Scientist: The target is a putative nucleoside 2-deoxyribosyltransferase: MKVYIAAGLFTIGQRITNELIYDKLKSKIPNLEIYLPQKNEAINSKENFADSVMIFRADYAELSNSDFLIAVLDDMDHGMLVELGIMFEQGKRIFALASDIRTQGRDNKQKYEAFLKDPFELQWQYFNLFAIGAIKESGGGIYTNIDDLVKAVKEYVEGTN

The starting nanobody, numbered sequentially, is: QVQLVESGGGLVQPGGSLRLSCAASGFISEVRSMGWYRQAPGKQRELVARFTSAEIAAYADSVKGRFTISGDNAKNTVYLQMNSLKPEDTAVYYCNAFIRPEGKPRGTDKYWGQGTQVTVSS

Predicted structure:
């Protein structure tokens, strides 16, 4: 079974997060084949000399060769959202990480009252609902930490084989 | 119970053609995508082509321009037309599909065919 990790990969924080997911998956699910775009030297070499269509075709081929997707939602990266849509259309399961701490404190009355008075007092993480709906409709799930994400992926991989 | 039924493999000379077909049968709510993988002796299974319900195709670089995937959505069937066959195309070809069976509220399950041998040899 092969997973594609779809995430922003431009900042140090993004790349470190992606490496942590990769390492935990490899440790907990040693037989899982993992595609992480930032680790692919052939694609990185091609990206130095490739136009947008060549990049898209290469990534589309890797998505098409993968069995399911892990999406890192934290930055709502535009490329990740395209990859999410492609994998949903291929009928593949999507698991997501939403690790932003602003998913907590949803029952805080003072935060709710501040937001009612001023839309610029929003205290919680915003999520694009179309992306959230696609993840849910895929039969996957959304997890707030890497350990829960990896546990769910392990259950899926082991239940399939 | 959902099953994939493959046909069309065989022995062919270099430069020849074969057409593979794969039909999904059983209690099916929706077929989301179907595709072909191949596995040569001593190699890992690799994607050859994939076809979605939106009629979008993806191909491995090694088969572009020679192989064409197509489908008949009304029959839950996918075809792989293989032209200009080379000895390197010799492999077991597996049908693969992501299908939502009847009674499943969300998502799909992954299904594999039994495989069909394609041999390209003089």
């Amino acid at each position: 079974m092969k997973v594609y990790i779809a995430a922003g990969l431009f900042t140090i924080g993004q790349r470190i997060t992606n490496e942590l997911i990769y390492d935990k998956l490899k440790s907990k699910i040693p037989n899982l084949e993992i595609y992480l775009p930032q680790k692919n030297e052939a694609i990185n070499s091609k990206e130095n000399f490739a136009d947008s269509v060549m990049i898209f075709r290469a990534d589309y081929a890797e998505l098409s060769n993968s069995d399911f997707l892990i999406a890192v939602l934290d930055d709502m990266d535009h490329g990740m959202l395209v990859e999410l849509g492609i994998m949903f259309e291929q009928g593949k399961r999507i698991f997501a990480l939403a690790s932003d701490i602003r998913t907590q404190g949803r029952d805080n009355k003072q935060k709710y009252e501040a937001f009612l008075k001023d839309p610029f007092e929003l205290q919680w993480q915003y999520f694009n609902l179309f992306a959230i709906g696609a993840i849910k409709e895929s039969g996957g799930g959304i997890y707030t930490n890497i350990d829960d994400l990896v546990k769910a992926v392990k259950e899926y991989v082991e239940g399939t084989n | 119970q959902v099953q994939l039924v493959e046909s069309g493999g065989g022995l062919v000379q270099p430069g020849g053609s074969l057409r593979l077909s794969c039909a999904a049968s059983g209690f099916i709510s929706e077929v989301r995508s179907m595709g072909w993988y191949r596995q040569a002796p001593g190699k890992q299974r690799e994607l050859v082509a994939r076809f979605t319900s939106a009629e979008i195709a993806a191909y491995a670089d090694s088969v572009k321009g020679r192989f064409t995937i197509s489908g008949d959505n009304a029959k839950n069937t996918v075809y792989l037309q293989m032209n200009s066959l080379k000895p390197e195309d010799t492999a077991v070809y597996y049908c693969n599909a992501f299908i939502r069976p009847e009674g499943k509220p969300r998502g799909t399950d992954k299904y594999w065919g039994q495989g069909t041998q394609v041999t390209v040899s003089s």

Colleague: All structures and outcomes here are computed predictions, not laboratory measurements.

Scientist: Round one makes R50Y in the binder's CDR2 and G107P in CDR3. R50 lies against target Q90, near the like-charged K92, and G107 shares a backbone hydrogen bond with target E137. What happens?

Colleague: The pair ranks worse and is dropped. The variant's placement is uncertain. Proline lacks an amide hydrogen and restricts the backbone, which might disrupt the E137 bond, but either substitution could be responsible.

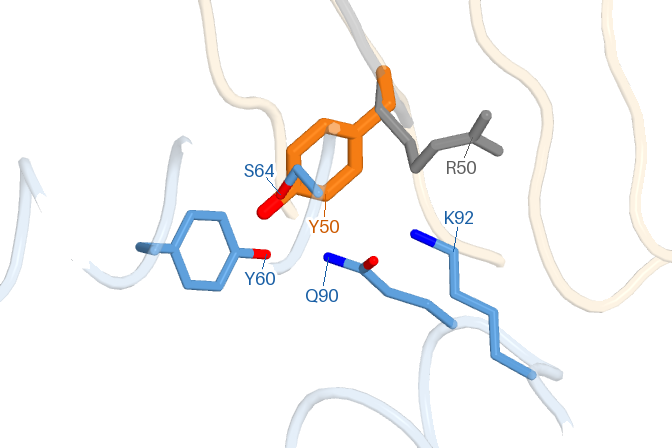
R50Y overlaid on the earlier pose near target Y60, S64, Q90 and K92, with the old side chain gray, the new one orange and target residues blue. Only one of the repeated predictions is pictured each time, with dashes for its possible hydrogen bonds; some don't hold up in repeat predictions, and the text doesn't count them.

Scientist: What about A58K, G107L and T108I? A58 in CDR2 touches target Y60, G107 bonds to E137, and T108 in CDR3 hydrogen-bonds to the target's G91 backbone and R93.

Colleague: They are predicted to weaken binding, so the starting design stays. No reliable pose emerges. Isoleucine lacks threonine's hydroxyl and leucine may crowd glycine's spot, though the effects can't be separated.

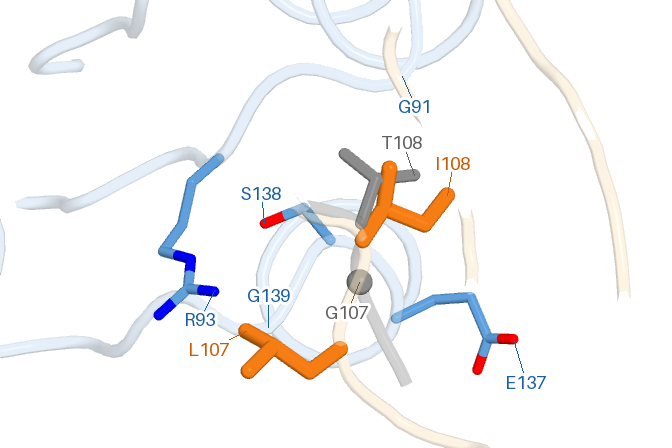
T108I and G107L overlaid on the earlier pose near target G91, R93, E137, S138 and G139.

Scientist: And F98S alone? That CDR3 ring rests against the target's loop residues D67, G91 and K92.

Colleague: It ranks lower and is discarded. The pose is unclear, but serine is probably too small to cover the same surface.

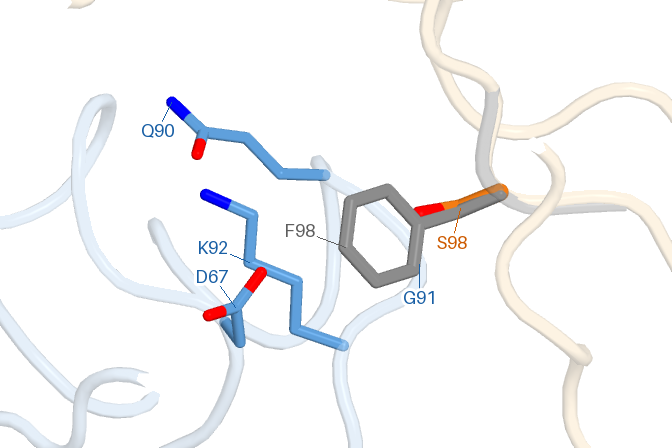
F98S overlaid on the earlier pose near target D67, Q90, G91 and K92.

Scientist: Next come E55R and I56L in CDR2, with P105E in CDR3. I56 grazes target Y60, and the others have no consistent contact.

Colleague: The ranking is about level, and they aren't kept. The old residues touched little, which may be why, although the variant's placement is doubtful.

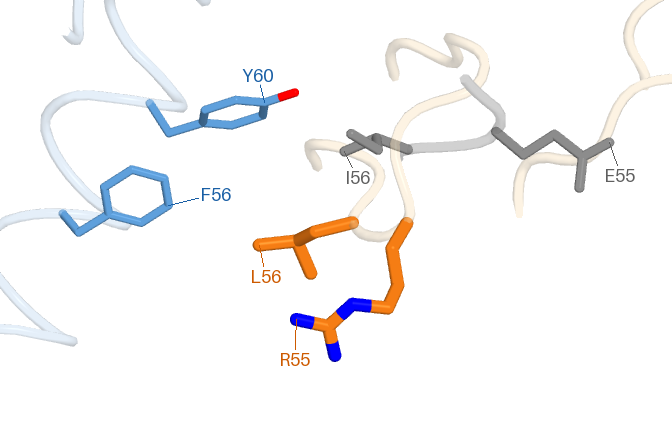
I56L and E55R overlaid on the earlier pose near target F56 and Y60.

Scientist: How do I56M, A58Y and F98Y fare? I56 and A58 meet target Y60, the former only faintly, and F98 covers D67, G91 and K92.

Colleague: They are predicted to strengthen binding greatly, making this the best design so far. M56 settles against Y60. Y58 spreads over the target helix at Y60, A61 and S64 and hydrogen-bonds to N65. Y98 stays on G91 and K92 and hydrogen-bonds to D67. Broader coverage and the new hydroxyls plausibly help, but no single substitution can take the credit.

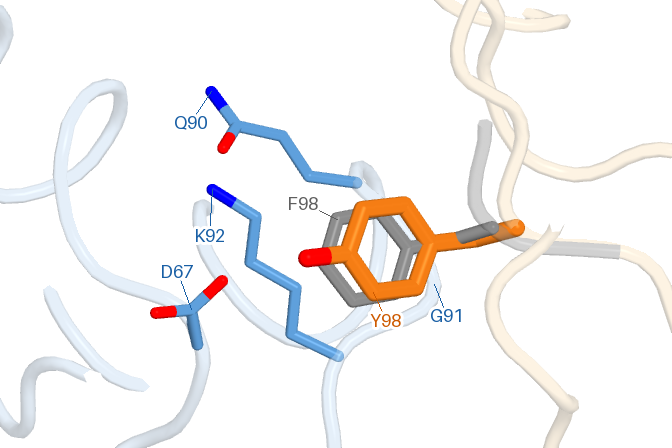
F98Y beside target D67, Q90, G91 and K92.

Scientist: On that design, what do E55G and A57K do in CDR2? E55 has no lasting contact, and A57 just brushes target Y60.

Colleague: The pair ranks higher and is carried forward. G55 still has no partner and K57 only brushes Y60, while binder A54 loses its contact with target E89 and Y98 its bond to D67. The contacts don't explain the gain. A more positive loop might suit the acidic E89 nearby.

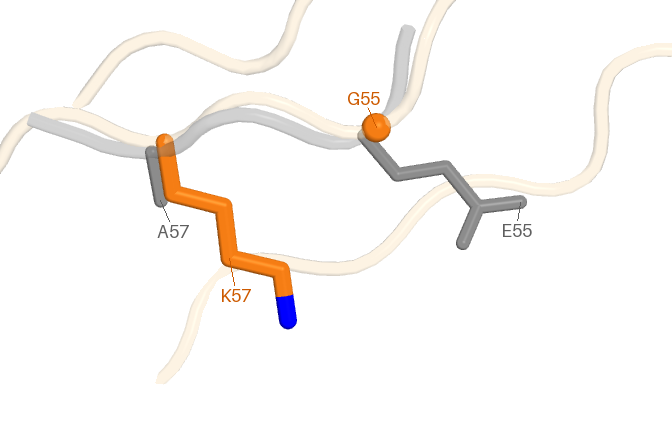
A57K and E55G, with no target residue close enough to draw.

Scientist: Now take S53Y, Y58K and R106K. S53 in CDR2 skims target E89, Y58 covers the Y60 helix and bonds to N65, and R106 in CDR3 leans on K136 and E137.

Colleague: That set is predicted to be very damaging and is rejected. It yields no dependable pose. Losing Y58's broad ring is a plausible cause, but the other substitutions may contribute.

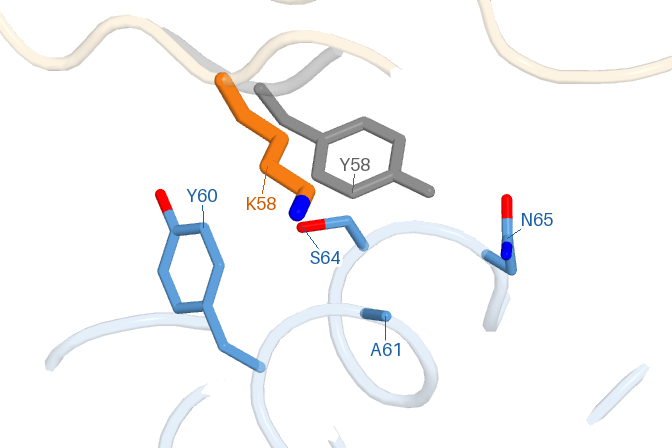
Y58K beside target Y60, A61, S64 and N65.

Scientist: What of K104Y and T108S in CDR3? K104 sits near the like-charged target R93, while T108 touches G91 and bonds to both G91 and R93.

Colleague: They rank worse and are left behind. Y104 finds no regular partner. S108 keeps the backbone bond to R93 but loses G91, and Y58 loses its N65 bond. Binder D109 gains a salt bridge to R93 and Y98 regains its D67 bond, apparently without compensating. The hold on G91 may matter more than relieving the charge repulsion.

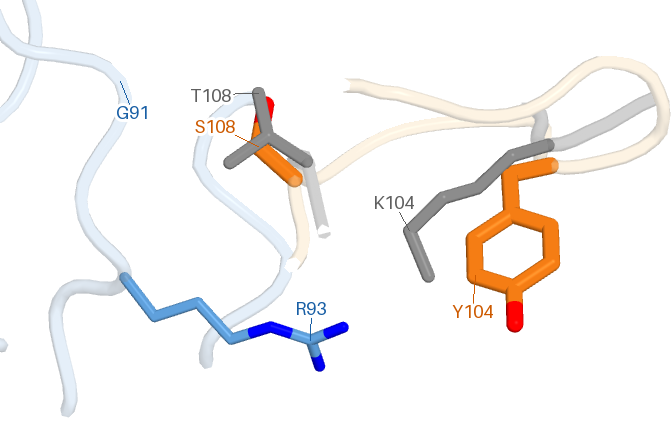
T108S and K104Y beside target G91 and R93.

Scientist: And G55R with K57A? G55 has no stable contact, and K57 is at the edge of target Y60.

Colleague: Binding is predicted to weaken, so G55 and K57 remain. Contacts at both positions are unchanged, and A54 returns to target E89, which doesn't account for the drop. Net charge is also unchanged, so glycine's flexibility or the charge's location may matter.

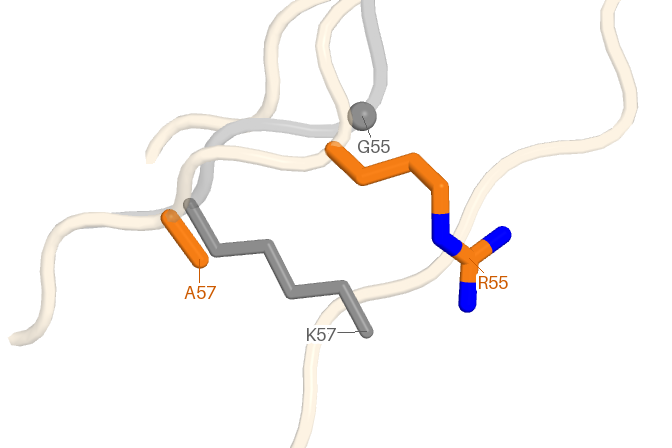
K57A and G55R, with no target residue near enough to show.

Scientist: Consider R32L, Y58F and Y98H. R32 in CDR1 forms a salt bridge with target E89, bonds to the F88 backbone and touches G91. Y58 lies along the Y60 helix, bonding to N65, and Y98 rests on G91 and K92.

Colleague: They rank far lower and are dropped. The pose is unresolved. Leucine can't form R32's polar bonds and phenylalanine lacks the hydroxyl for N65, but blame can't be divided among the three.

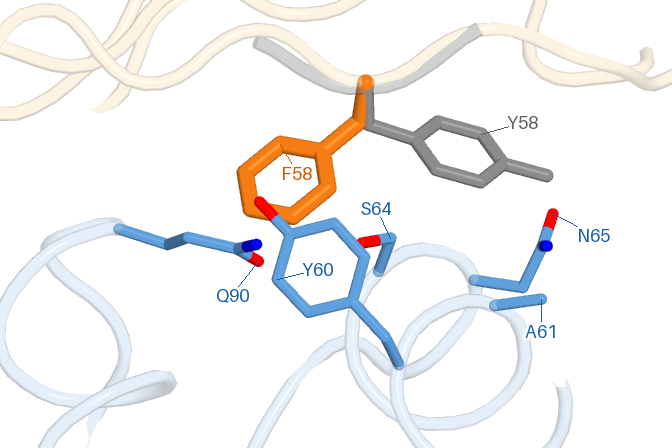
Y58F overlaid on the earlier pose near target Y60, A61, S64, N65 and Q90.

Scientist: What does Y98W do by itself? The tyrosine contacts target G91 and K92.

Colleague: It is predicted to weaken binding sharply, and tyrosine stays. W98 touches D67 and K92 but leaves G91, while the bonds from Y58 to N65 and from T108 to R93 disappear. The larger ring probably shifts the binder. Given the serine result, this spot seems to suit a single six-membered ring.

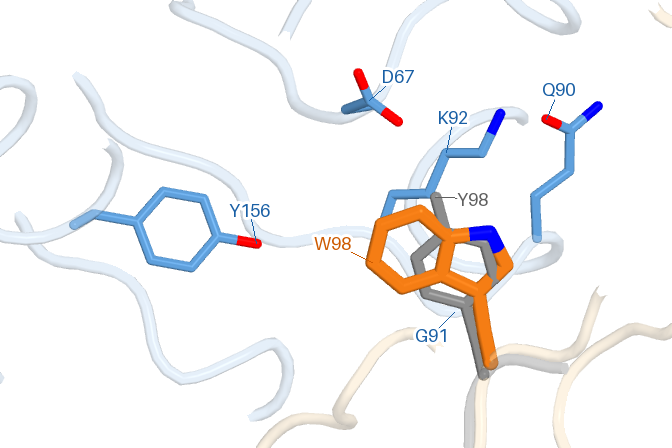
Y98W beside target D67, Q90, G91, K92 and Y156.

Scientist: How about S53R, where the serine makes only glancing contact with target E89?

Colleague: It is predicted to be advantageous and joins the best design so far. R53 itself still only skims E89, but A54 now rests on that residue and K57's backbone hydrogen-bonds to target Y60. Attraction to the glutamate may help seat CDR2, even without a salt bridge.

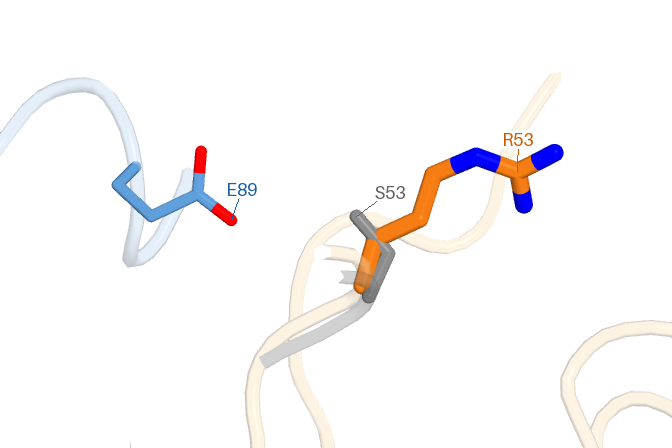
S53R beside target E89.

Scientist: And G107A? The glycine has that backbone bond with target E137.

Colleague: It ranks far worse, so glycine is retained. A107 loses the bond and only grazes R93, E137, S138 and G139. R32's salt bridge to E89 goes too, as do M56's contacts with Y60 and E89, although Y98 bonds to D67 again. Even a methyl group seems to prevent the close backbone approach, which fits the earlier proline and leucine variants.

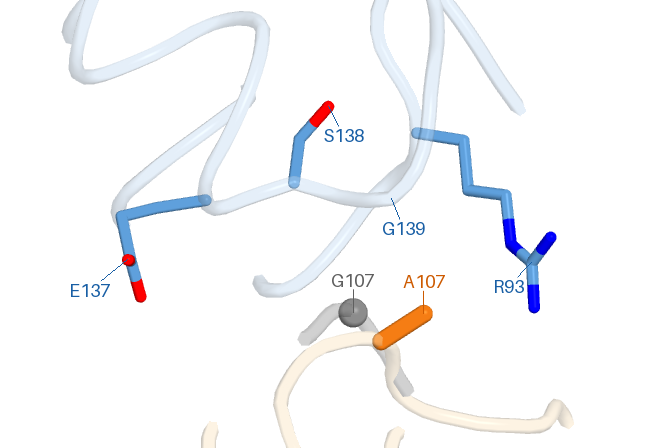
G107A beside target R93, E137, S138 and G139.

Scientist: What about P105E alone? The proline has no persistent target contact.

Colleague: It is predicted to be tolerated, without a gain, and isn't adopted. The glutamate finds no partner either, so this position probably contributes little.

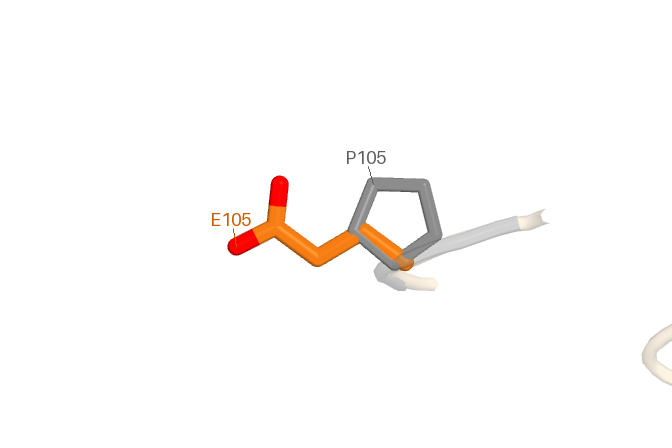
P105E, with no target residue within drawing range.

Scientist: Then R50T, replacing the arginine that touches target Q90 and sits near K92?

Colleague: The ranking hardly moves, and R50 stays. T50 has no regular contact, while M56 picks up target I86. Losing Q90 may be offset by removing the repulsion with K92, or neither may count for much.

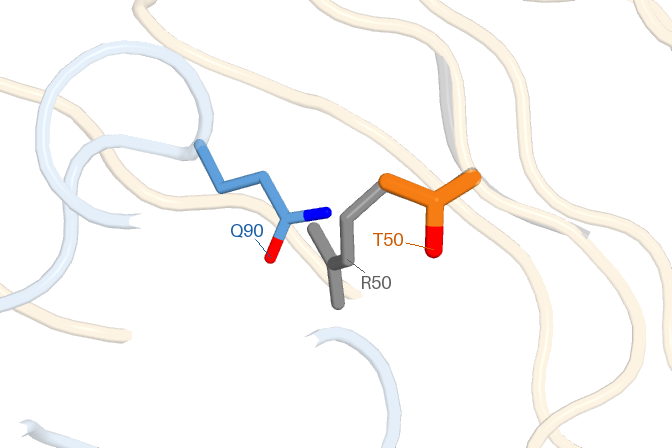
R50T beside target Q90.

Scientist: And R50Q with T108N? R50 lies by target Q90 and K92, and T108 bonds to G91 and R93.

Colleague: They rank about the same and aren't taken up. Q50 keeps Q90, and N108 keeps its contact and bond with G91 but loses R93. M56 gains I86, binder R100 bonds to the E137 backbone, and R32 loses its F88 bond. Compared with the serine variant, this hints that G91 is position 108's more important partner, though both rounds changed another residue.

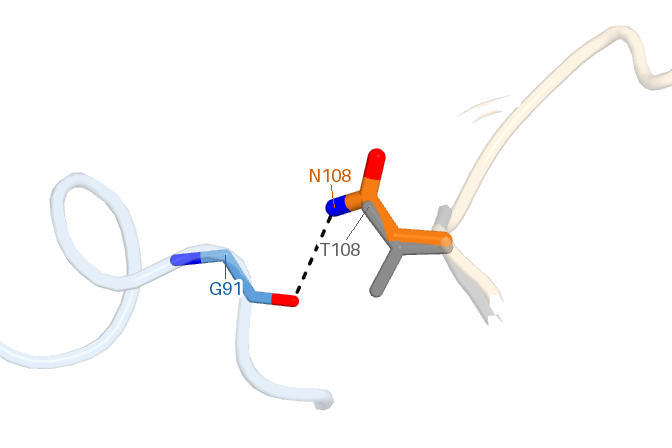
T108N beside target G91.

Scientist: Which design is best overall?

Colleague: The one carrying S53R, E55G, I56M, A57K, A58Y and F98Y. It ranks far above the start, and its interface is predicted with confidence: QVQLVESGGGLVQPGGSLRLSCAASGFISEVRSMGWYRQAPGKQRELVARFTRAGMKYYADSVKGRFTISGDNAKNTVYLQMNSLKPEDTAVYYCNAYIRPEGKPRGTDKYWGQGTQVTVSS

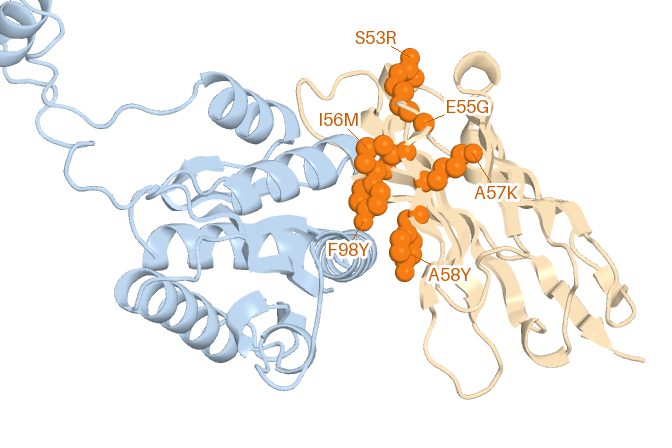
The final complex, with the target pale blue, the binder pale orange and side chains that differ from the start as orange spheres.

Scientist: So what does this target want from a binder?

Colleague: The clearest predicted preferences are in CDR3: glycine at 107 for the backbone bond to target E137, and a tyrosine-sized ring at 98 against G91 and K92. Position 108 appears to want a polar side chain that holds G91, such as threonine or asparagine.

In CDR2, the predictions favor M56 and Y58 on the Y60 helix, G55 with K57, and arginine at 53 near E89. Only R53 among these was tested alone. The best model also pairs binder R32, R100 and K110 with the target's acidic E89, E137 and D67, respectively, although their individual worth is untested.

Positions 50 and 105 look permissive. The predictions argue against adding a side chain at 107, against serine or tryptophan at 98 and, less certainly, against giving up R32 or Y58.